Tuning an antibody against human C2CD3

The starting design is an antibody Fv whose heavy and light chains both rest against a stretch of human C2 domain-containing protein 3 (C2CD3). All structures and effects described here come from computation, with no experiment behind them.

Target sequence: SSGLLDVGLRYRRSPRTAEGVLAARTVSISVQIIRACGLQAAAKALAEREPALQFSATVGVNASVTTHLSFLPQGEQRRTHPVACSFCPEFSHHVEFTCNLVTQHCSGEACFLAELLEFAEVIFAVYHENTKSASDIISIESCKEYLLGVVKVPTKELLIKRSGITGWY

Starting design: VH: QVQLVQSGGGLVQPGGSLRLSCAASGFTFSNYWMSWVRQAPGKGLEWVSGINSGGETHYGDSVKGRFTISRDNAKNTVYLQLNSLRAEDTAMYYCAKGPWRYLYSGYFDYWGQGTLVTVSS VL: DIQLTQSPSSVSVSVGERVTIDCKSSQSVLYNSNNYLNWYQQKPGQAPQLLIYYASTRESGVPDRFSGSGSGTDFTLTISSLQAEDAAVYYCQQWYSTPYTFGQGTKLEIK

Structure prediction before any mutation:
Amino acid sequence: SSGLLDVGLRYRRSPRTAEGVLAARTVSISVQIIRACGLQAAAKALAEREPALQFSATVGVNASVTTHLSFLPQGEQRRTHPVACSFCPEFSHHVEFTCNLVTQHCSGEACFLAELLEFAEVIFAVYHENTKSASDIISIESCKEYLLGVVKVPTKELLIKRSGITGWY
Amino acid sequence: QVQLVQSGGGLVQPGGSLRLSCAASGFTFSNYWMSWVRQAPGKGLEWVSGINSGGETHYGDSVKGRFTISRDNAKNTVYLQLNSLRAEDTAMYYCAKGPWRYLYSGYFDYWGQGTLVTVSS
Amino acid sequence: DIQLTQSPSSVSVSVGERVTIDCKSSQSVLYNSNNYLNWYQQKPGQAPQLLIYYASTRESGVPDRFSGSGSGTDFTLTISSLQAEDAAVYYCQQWYSTPYTFGQGTKLEIK
């Protein structure tokens, strides 16, 4: 892969009433999606793969990023606004995922958040968006997204590093 | 118009193998989570496997290690390779897709017509 | 794995009557105000069709007589004025976590 994504992850205790019965406290996993670069190869590949799309891969892509925390329900994805016509978009976007310190895992047994973070990942998907598809009067089929790449960042180092995880991936 | 056209299936002996195919049209296939759901004769529905737009695979407990889901985005086709088949794998197999705009989706708004797999001696 | 139990297993009612079908989850499928529970209808010889997602949101083209309610572990599908074409098996399904699971089904027959 020739593209890179600049992100940051942080782990914060957030004392508030939990939505679930089993947790007394919640924690926030804070995710920053700062910017991307080097999207030229992905854009060229997309243009070759989708000739009906009729965009110029030499101008750039209309990039957006979805973010998913691997142990949360998949519908809890978050998305940046698109940044038009760039191979090095600046998102400066922040999302938080609220997690209970104790939760039920798929086995029905109680599970501590630290156990989940040991094997979890934050998953970023970078898309090219048709900016005309953002119109609220156009049918859902005119709103198309095209995958440019996926980045996965393991969460296990959050258990060790106080300052969190930052860098290019 | 979204269409999922399935092929493959048939009669196979225990321990045998089969590959199911599901050809998609009417949507940007490469962006969607695709799943296989099966239904044994006279029984309920069981989610079997799923694959996201990035190629990450997921499996139900009863088939993990024996079945392999894959996709070919150039052919707009999702596959299910069934290995080490057992009598209890006899079922109608459906492919299904979720709504667009999600990298991962676990609700299935369009379904294929179904492909019967029979495992018997 | 999250287990879903439906009740009743079958029901036989007349056209125009109200029918309720319950689905109970072995653990909560609620996160951040979203209930990850769906309802499907399967007519004989056909693939399932999505009726309700996120517990209460009707899929496009689904008649208003179908409604979903509930939260956390307890969910209900209601058909307010039964039509002959509603004879089918109804399934709840969770998508909170993999493996996704379905209830055992409720067969609805018309008298």
């Amino acid at each position: 892969s020739s593209g890179l994504l600049d992100v940051g992850l942080r782990y914060r205790r957030s004392p508030r009433t939990a939505e679930g019965v089993l947790a007394a406290r919640t924690v926030s996993i804070s995710v920053q999606i700062i910017r991307a670069c080097g999207l030229q190869a992905a854009a060229k590949a997309l243009a070759e793969r989708e000739p009906a799309l009729q965009f110029s891969a030499t101008v750039g892509v209309n990039a957006s990023v979805t973010t998913h925390l691997s142990f949360l329900p998949q519908g809890e994805q978050r998305r940046t606004h698109p940044v038009a016509c760039s191979f090095c978009p600046e998102f400066s976007h922040h999302v938080e995922f609220t997690c209970n310190l104790v939760t039920q895992h798929c086995s029905g047994e109680a599970c501590f958040l630290a156990e989940l973070l040991e094997f979890a990942e934050v998953i970023f998907a970078v898309y090219h968006e048709n900016t005309k598809s953002a119109s609220d009067i156009i049918s859902i089929e005119s709103c198309k997204e095209y995958l440019l790449g996926v980045v996965k960042v393991p969460t296990k180092e959050l258990l060790i590093k106080r300052s969190g995880i930052t860098g290019w991936y | 118009q979204v269409q999922l056209v399935q092929s493959g299936g048939g009669l196979v002996q225990p321990g045998g193998s089969l590959r199911l195919s599901c050809a998609a049209s009417g949507f940007t296939f490469s962006n969607y989570w695709m799943s296989w759901v099966r239904q044994a004769p006279g029984k309920g529905l069981e989610w079997v496997s799923g694959i996201n737009s990035g190629g990450e695979t997921h499996y139900g407990d009863s088939v993990k290690g024996r079945f392999t889901i894959s996709r070919d985005n150039a052919k707009n086709t999702v596959y299910l390779q069934l290995n080490s088949l057992r009598a209890e794998d006899t079922a109608m197999y459906y492919c299904a897709k979720g709504p667009w705009r999600y990298l991962y989706s676990g609700y299935f708004d369009y379904w294929g017509q179904g492909t019967l797999v029979t495992v018997s001696s | 794995d999250i287990q879903l139990t439906q009740s009743p297993s079958s029901v036989s009612v007349s056209v125009g009557e109200r029918v309720t079908i319950d689905c109970k989850s072995s653990q909560s499928v609620l996160y951040n105000s979203n209930n990850y529970l769906n309802w499907y209808q399967q007519k004989p010889g056909q693939a399932p069709q999505l009726l309700i997602y996120y517990a209460s949101t009707r899929e496009s083209g689904v008649p208003d007589r179908f409604s979903g309610s509930g939260s956390g572990t307890d969910f209900t599908l209601t058909i307010s004025s039964l039509q002959a074409e509603d004879a089918a098996v109804y399934y709840c399904q969770q998508w909170y976590s993999t493996p996704y699971t379905f209830g055992q089904g409720t067969k609805l027959e018309i008298k």

Numbering runs sequentially along each chain and follows no antibody scheme. Antibody residues are marked heavy or light, and the rest belong to the target.

The light chain gathers around the target loop from L72 to E76, where light Y31, Y36, W95 and Y96 supply aromatic surfaces and light N34, Y36 and Y100 make hydrogen bonds. Heavy Y104 lies against target H68, Q74 and I123. Farther along, heavy N31 hydrogen bonds to the backbone of target E145 and L147, and heavy E56 forms a salt bridge with target K152. Each step is compared with the baseline, the best design up to that point.

The first step combines heavy N31Y, P99S and Y104W, and comes out level in the prediction. Heavy Y31 trades the backbone hydrogen bonds for one to target E50, heavy W104 covers the same residues as the tyrosine did, and heavy position 99 has no stable contact either way. The antibody shifts, and light W95 leaves target G75. None of the replacements is kept.

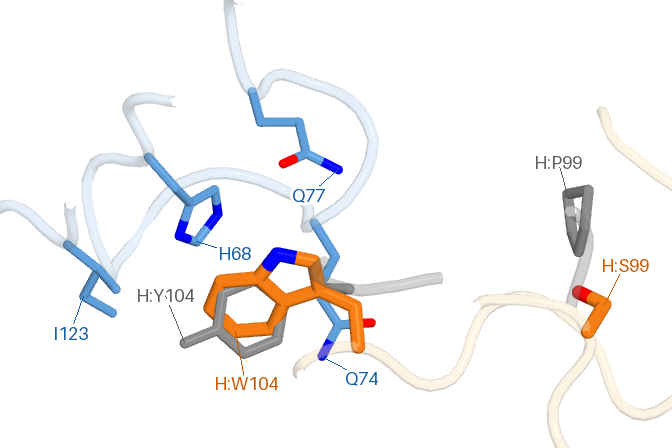
Heavy Y104W and P99S with target H68, Q74, Q77 and I123, showing old side chains in gray, new ones in orange and target residues in blue. The close-ups each come from a single predicted structure, whose polar contacts are dashed; the discussion ignores those that don't recur across predictions.

Next come heavy S30D, G54I and E56D, which together are predicted to strengthen binding. Where glycine only grazed target L147, heavy I54 packs against both L147 and V150. Heavy D56 preserves the salt bridge to K152, and heavy D30 finds no lasting partner. Covering the hydrophobic patch is a plausible source of the gain, though no replacement is tested alone. All three enter the baseline.

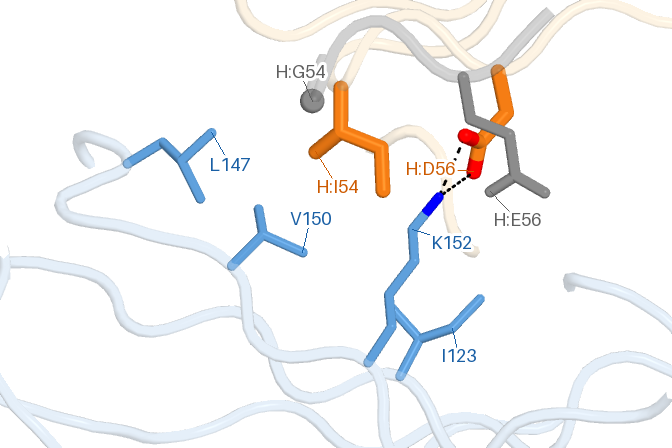
Heavy G54I and E56D with target I123, L147, V150 and K152.

Heavy P99S by itself leaves predicted binding about the same. Neither side chain engages the target. Elsewhere, heavy Q1 and V2 reach target I140 and heavy D30 pairs with R49, while heavy W33 and light Y100 let go of Q74. The proline stays.

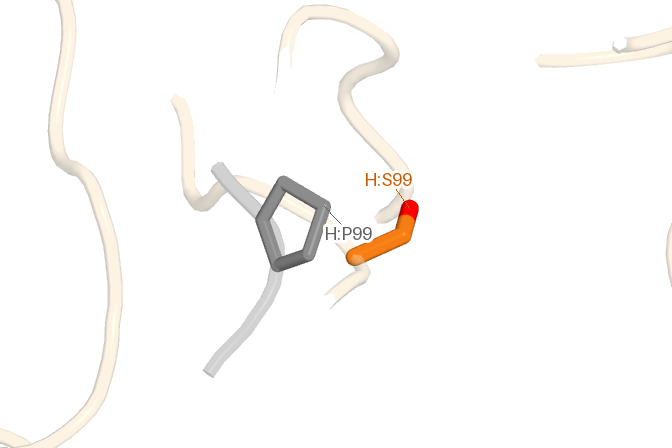
Heavy P99S, with no target residue near enough to draw.

Pairing heavy N31Y with light Y54H gives a predicted tie. Heavy Y31 gives up the bond to the target E145 backbone, bonds to E50 and leans on Y146. Light H54 loses the tyrosine's faint touch on G75. The antibody moves, bringing heavy Y32 to target I140 and E141 and breaking the salt bridge between heavy R101 and E145. The baseline is unchanged.

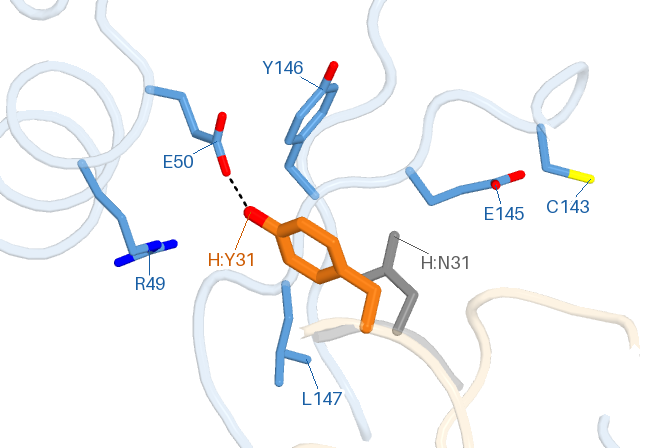
Heavy N31Y with target R49, E50, E145, Y146 and L147.

Heavy N31Q is expected to make little difference. The longer amide makes the same hydrogen bond to the target E145 backbone, so the chemistry hardly changes. The pose adjusts and the third heavy loop gains some packing, but the replacement is not adopted.

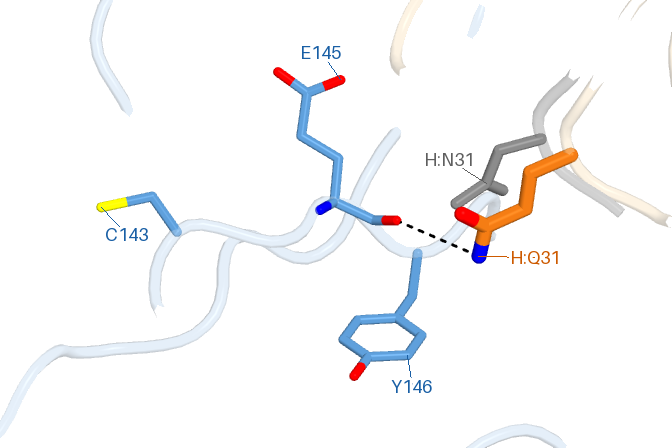
Heavy N31Q beside target C143, E145 and Y146.

Heavy N31Y, now alone, comes out ahead in the prediction. In place of the backbone bond to target E145, the tyrosine hydrogen bonds to E50 and packs against E50, Y146 and L147. A ring with a polar tip seems to suit this meeting of acidic and hydrophobic surfaces. The earlier combinations shifted the pose and lacked this fuller packing, which may be why they showed no gain. Heavy Y31 joins the baseline.

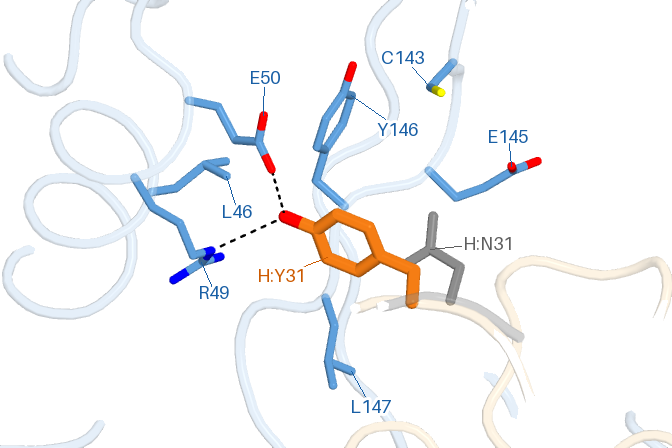
Heavy N31Y among target L46, R49, E50, Y146 and L147.

With heavy I54A, heavy P99S and light Y54H, the prediction stays about where it was. Heavy A54 no longer reaches target V150, and the other two new residues make no firm contact. Heavy Y31 moves from Y146 and L147 toward R49, while heavy Y32 bonds to K144. The isoleucine's packing appears dispensable in this combination. The set is left behind.

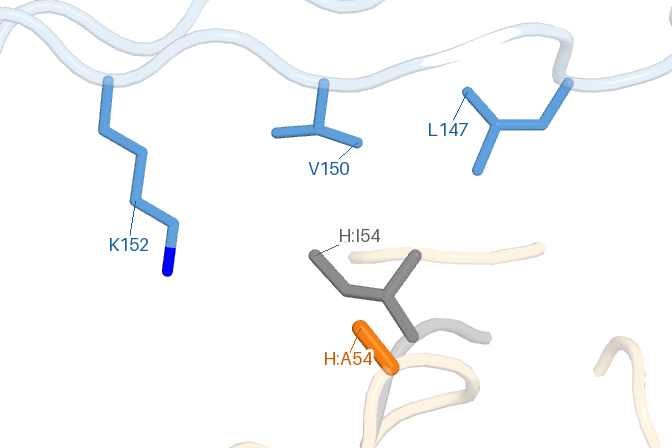
Heavy I54A with target L147, V150 and K152.

Heavy Y31H makes a poorer predicted binder. Histidine lies against target C143 and Y146 and bonds to the E145 backbone, but loses E50 and L147 as the antibody shifts. The smaller ring probably cannot span the same site, and the tyrosine is retained.

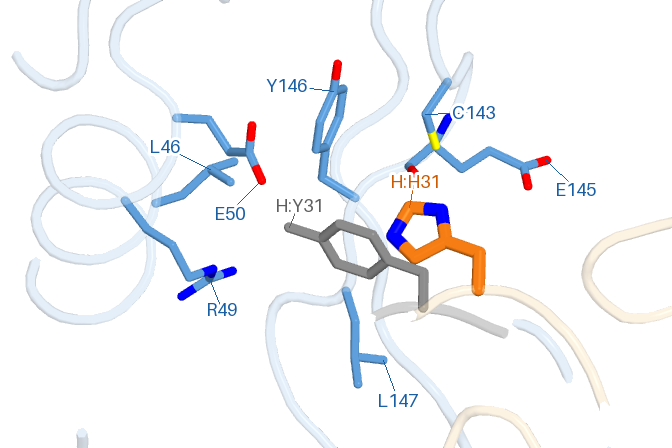
Heavy Y31H with target E50, C143, E145, Y146 and L147.

Light Y31W, Y54N and Y96G together are expected neither to help nor to hurt. Light W31 still covers target L72, P73 and E76, but exchanges T98 and its backbone hydrogen bond for contact with Q104. Light G96 gives up most of the packing on P73, and light N54 loses a marginal contact with G75. New packing by heavy R101 along target K144 to Y146 may offset these losses. The baseline stands.

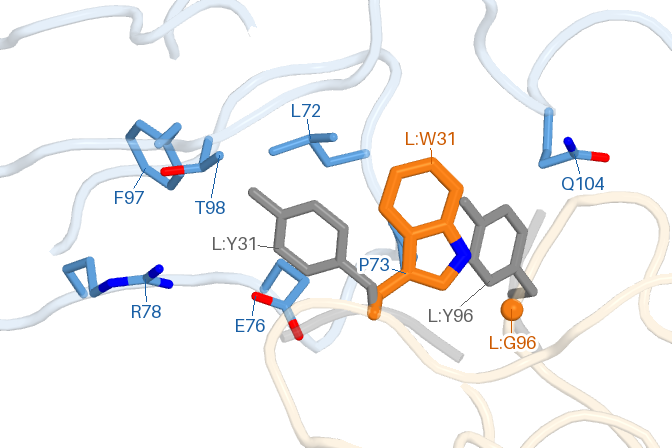
Light Y31W and Y96G with target L72, P73, E76, T98 and Q104.

Heavy Y31K is predicted to strengthen binding slightly. The tyrosine's hydrogen bond and packing give way to a salt bridge with target E50, a natural partner for a long, positive side chain. Meanwhile heavy Y102 leaves T66, R79 and E145 and takes over Y146 and L147, which may make up for the missing ring. The lysine is carried forward.

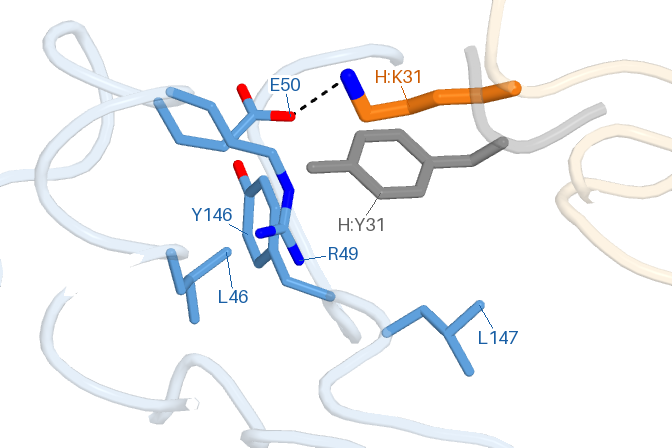
Heavy Y31K with target R49, E50, Y146 and L147.

Heavy Y32I with heavy Y102L comes out far behind in the prediction. Heavy I32 lacks the hydroxyl to bond with target E141. Heavy L102 leaves the tyrosine's place against Y127, Y146 and L147 and only skims G75 and Q77. The pose changes, and heavy K31 loses E50 as well. At least one of these tyrosines seems important, although this step cannot say which. Both are retained.

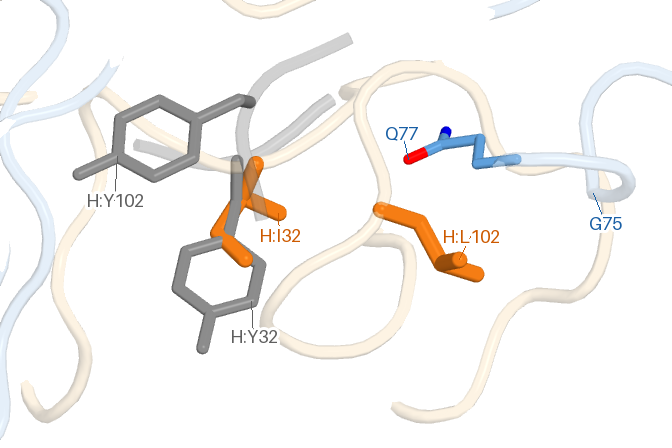
Heavy Y102L and Y32I with target G75 and Q77, the old binder overlaid on the new pose.

Light Y31H and N34Y are expected to hurt badly. In the baseline, light Y31 rests on target L72, P73, E76 and T98 and bonds to the T98 backbone, while light N34 bonds to E76. The variant cannot be placed reliably, so its contacts are unknown. Shrinking one residue and enlarging the other may spoil the fit around E76. The pair is dropped.

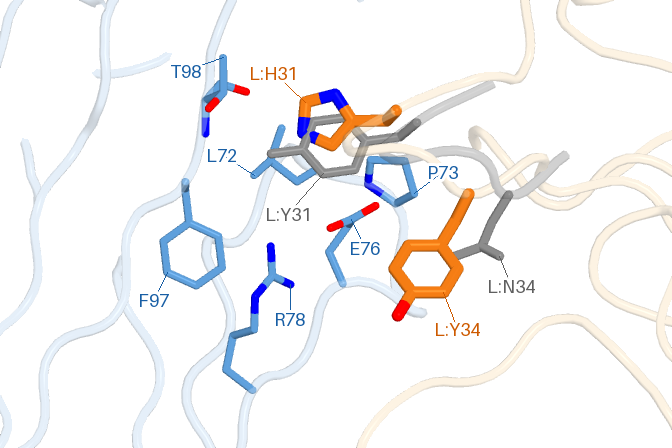
Light Y31H and N34Y with target L72, P73, E76 and T98.

Heavy I54V plus heavy P99S gives a slightly better predicted binder. The local contacts do not explain it: valine loses target V150 and merely brushes L147, and serine has no steady partner. The effect may be indirect, since heavy W100 gains packing on Q74 and heavy R101 forms a salt bridge with E141, though it also nears the positive K144. Both replacements go into the baseline.

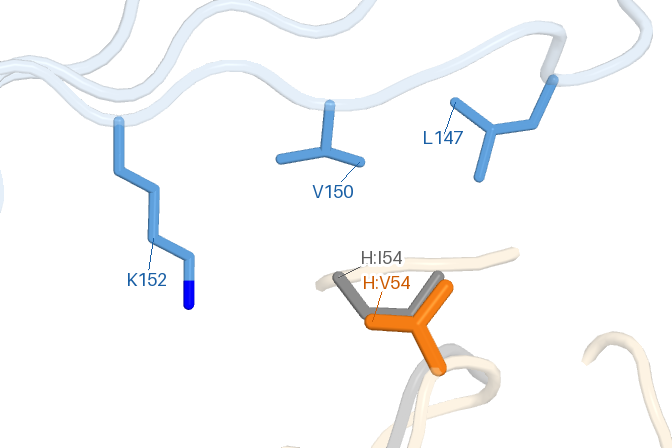
Heavy I54V with target L147, V150 and K152.

Light W95S is predicted to weaken binding. The tryptophan's broad ring lay against target Q74, and the small serine makes no stable contact. Heavy W100 also loses Q74, and heavy R101 loses E141, suggesting that the ring helps seat the heavy loop. The tryptophan stays.

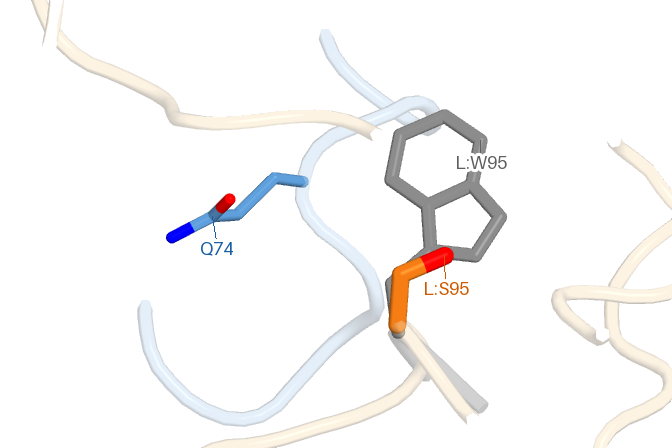
Light W95S beside target Q74.

Heavy K31N, V54A and L103F yield a far poorer predicted binder. Asparagine cannot keep the salt bridge to target E50, alanine shortens a side chain that hardly reached L147, and phenylalanine may be too bulky where leucine met V150. No dependable pose emerges, so the cause remains uncertain, and none of the three is kept.

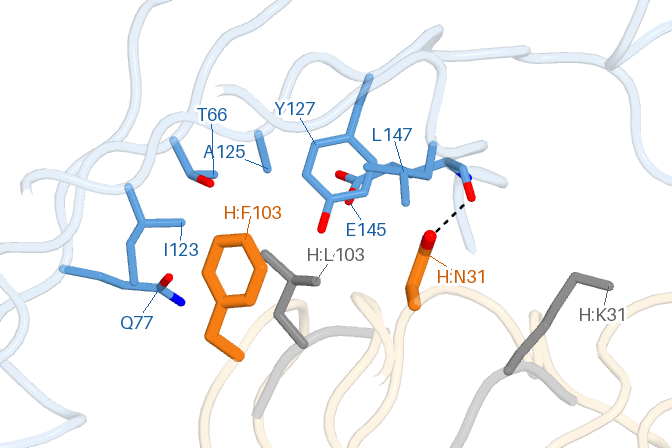
Heavy L103F and K31N with target I123, A125, Y127, E145 and L147.

The best design overall carries heavy S30D, N31K, G54V, E56D and P99S, with the light chain unchanged. It comes out far ahead of the start in the prediction, and its interface is modelled with confidence.

Final design: VH: QVQLVQSGGGLVQPGGSLRLSCAASGFTFDKYWMSWVRQAPGKGLEWVSGINSVGDTHYGDSVKGRFTISRDNAKNTVYLQLNSLRAEDTAMYYCAKGSWRYLYSGYFDYWGQGTLVTVSS VL: DIQLTQSPSSVSVSVGERVTIDCKSSQSVLYNSNNYLNWYQQKPGQAPQLLIYYASTRESGVPDRFSGSGSGTDFTLTISSLQAEDAAVYYCQQWYSTPYTFGQGTKLEIK

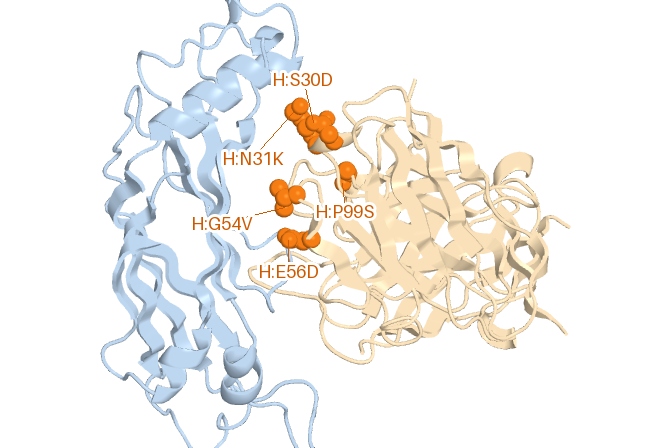
The final complex, with the target in pale blue, the binder in pale orange and side chains that differ from the start as orange spheres.

Against this target, the predictions favor aromatic packing and hydrogen bonds around the loop from L72 to E76. Light Y31, Y36, W95 and Y96 and heavy W100 and Y104 provide the rings. Light N32, N34 and Y36 bond to target E76, while light Y100 and heavy S105 and G106 bond to Q74. On the hydrophobic patch, heavy Y102 covers target Y127, Y146 and L147, and heavy L103 meets V150.

They also favor complementary charges: lysine at heavy 31 for target E50, with tyrosine close behind, an acidic residue at heavy 56 for K152, and heavy R101 for E141. A modest hydrophobic side chain suits heavy 54, with valine doing best alongside heavy S99. The predictions argue against histidine at heavy 31 and serine at light 95. They argue most strongly against three combinations: aliphatic residues at both heavy 32 and 102, light Y31H with N34Y, and heavy K31N with V54A and L103F.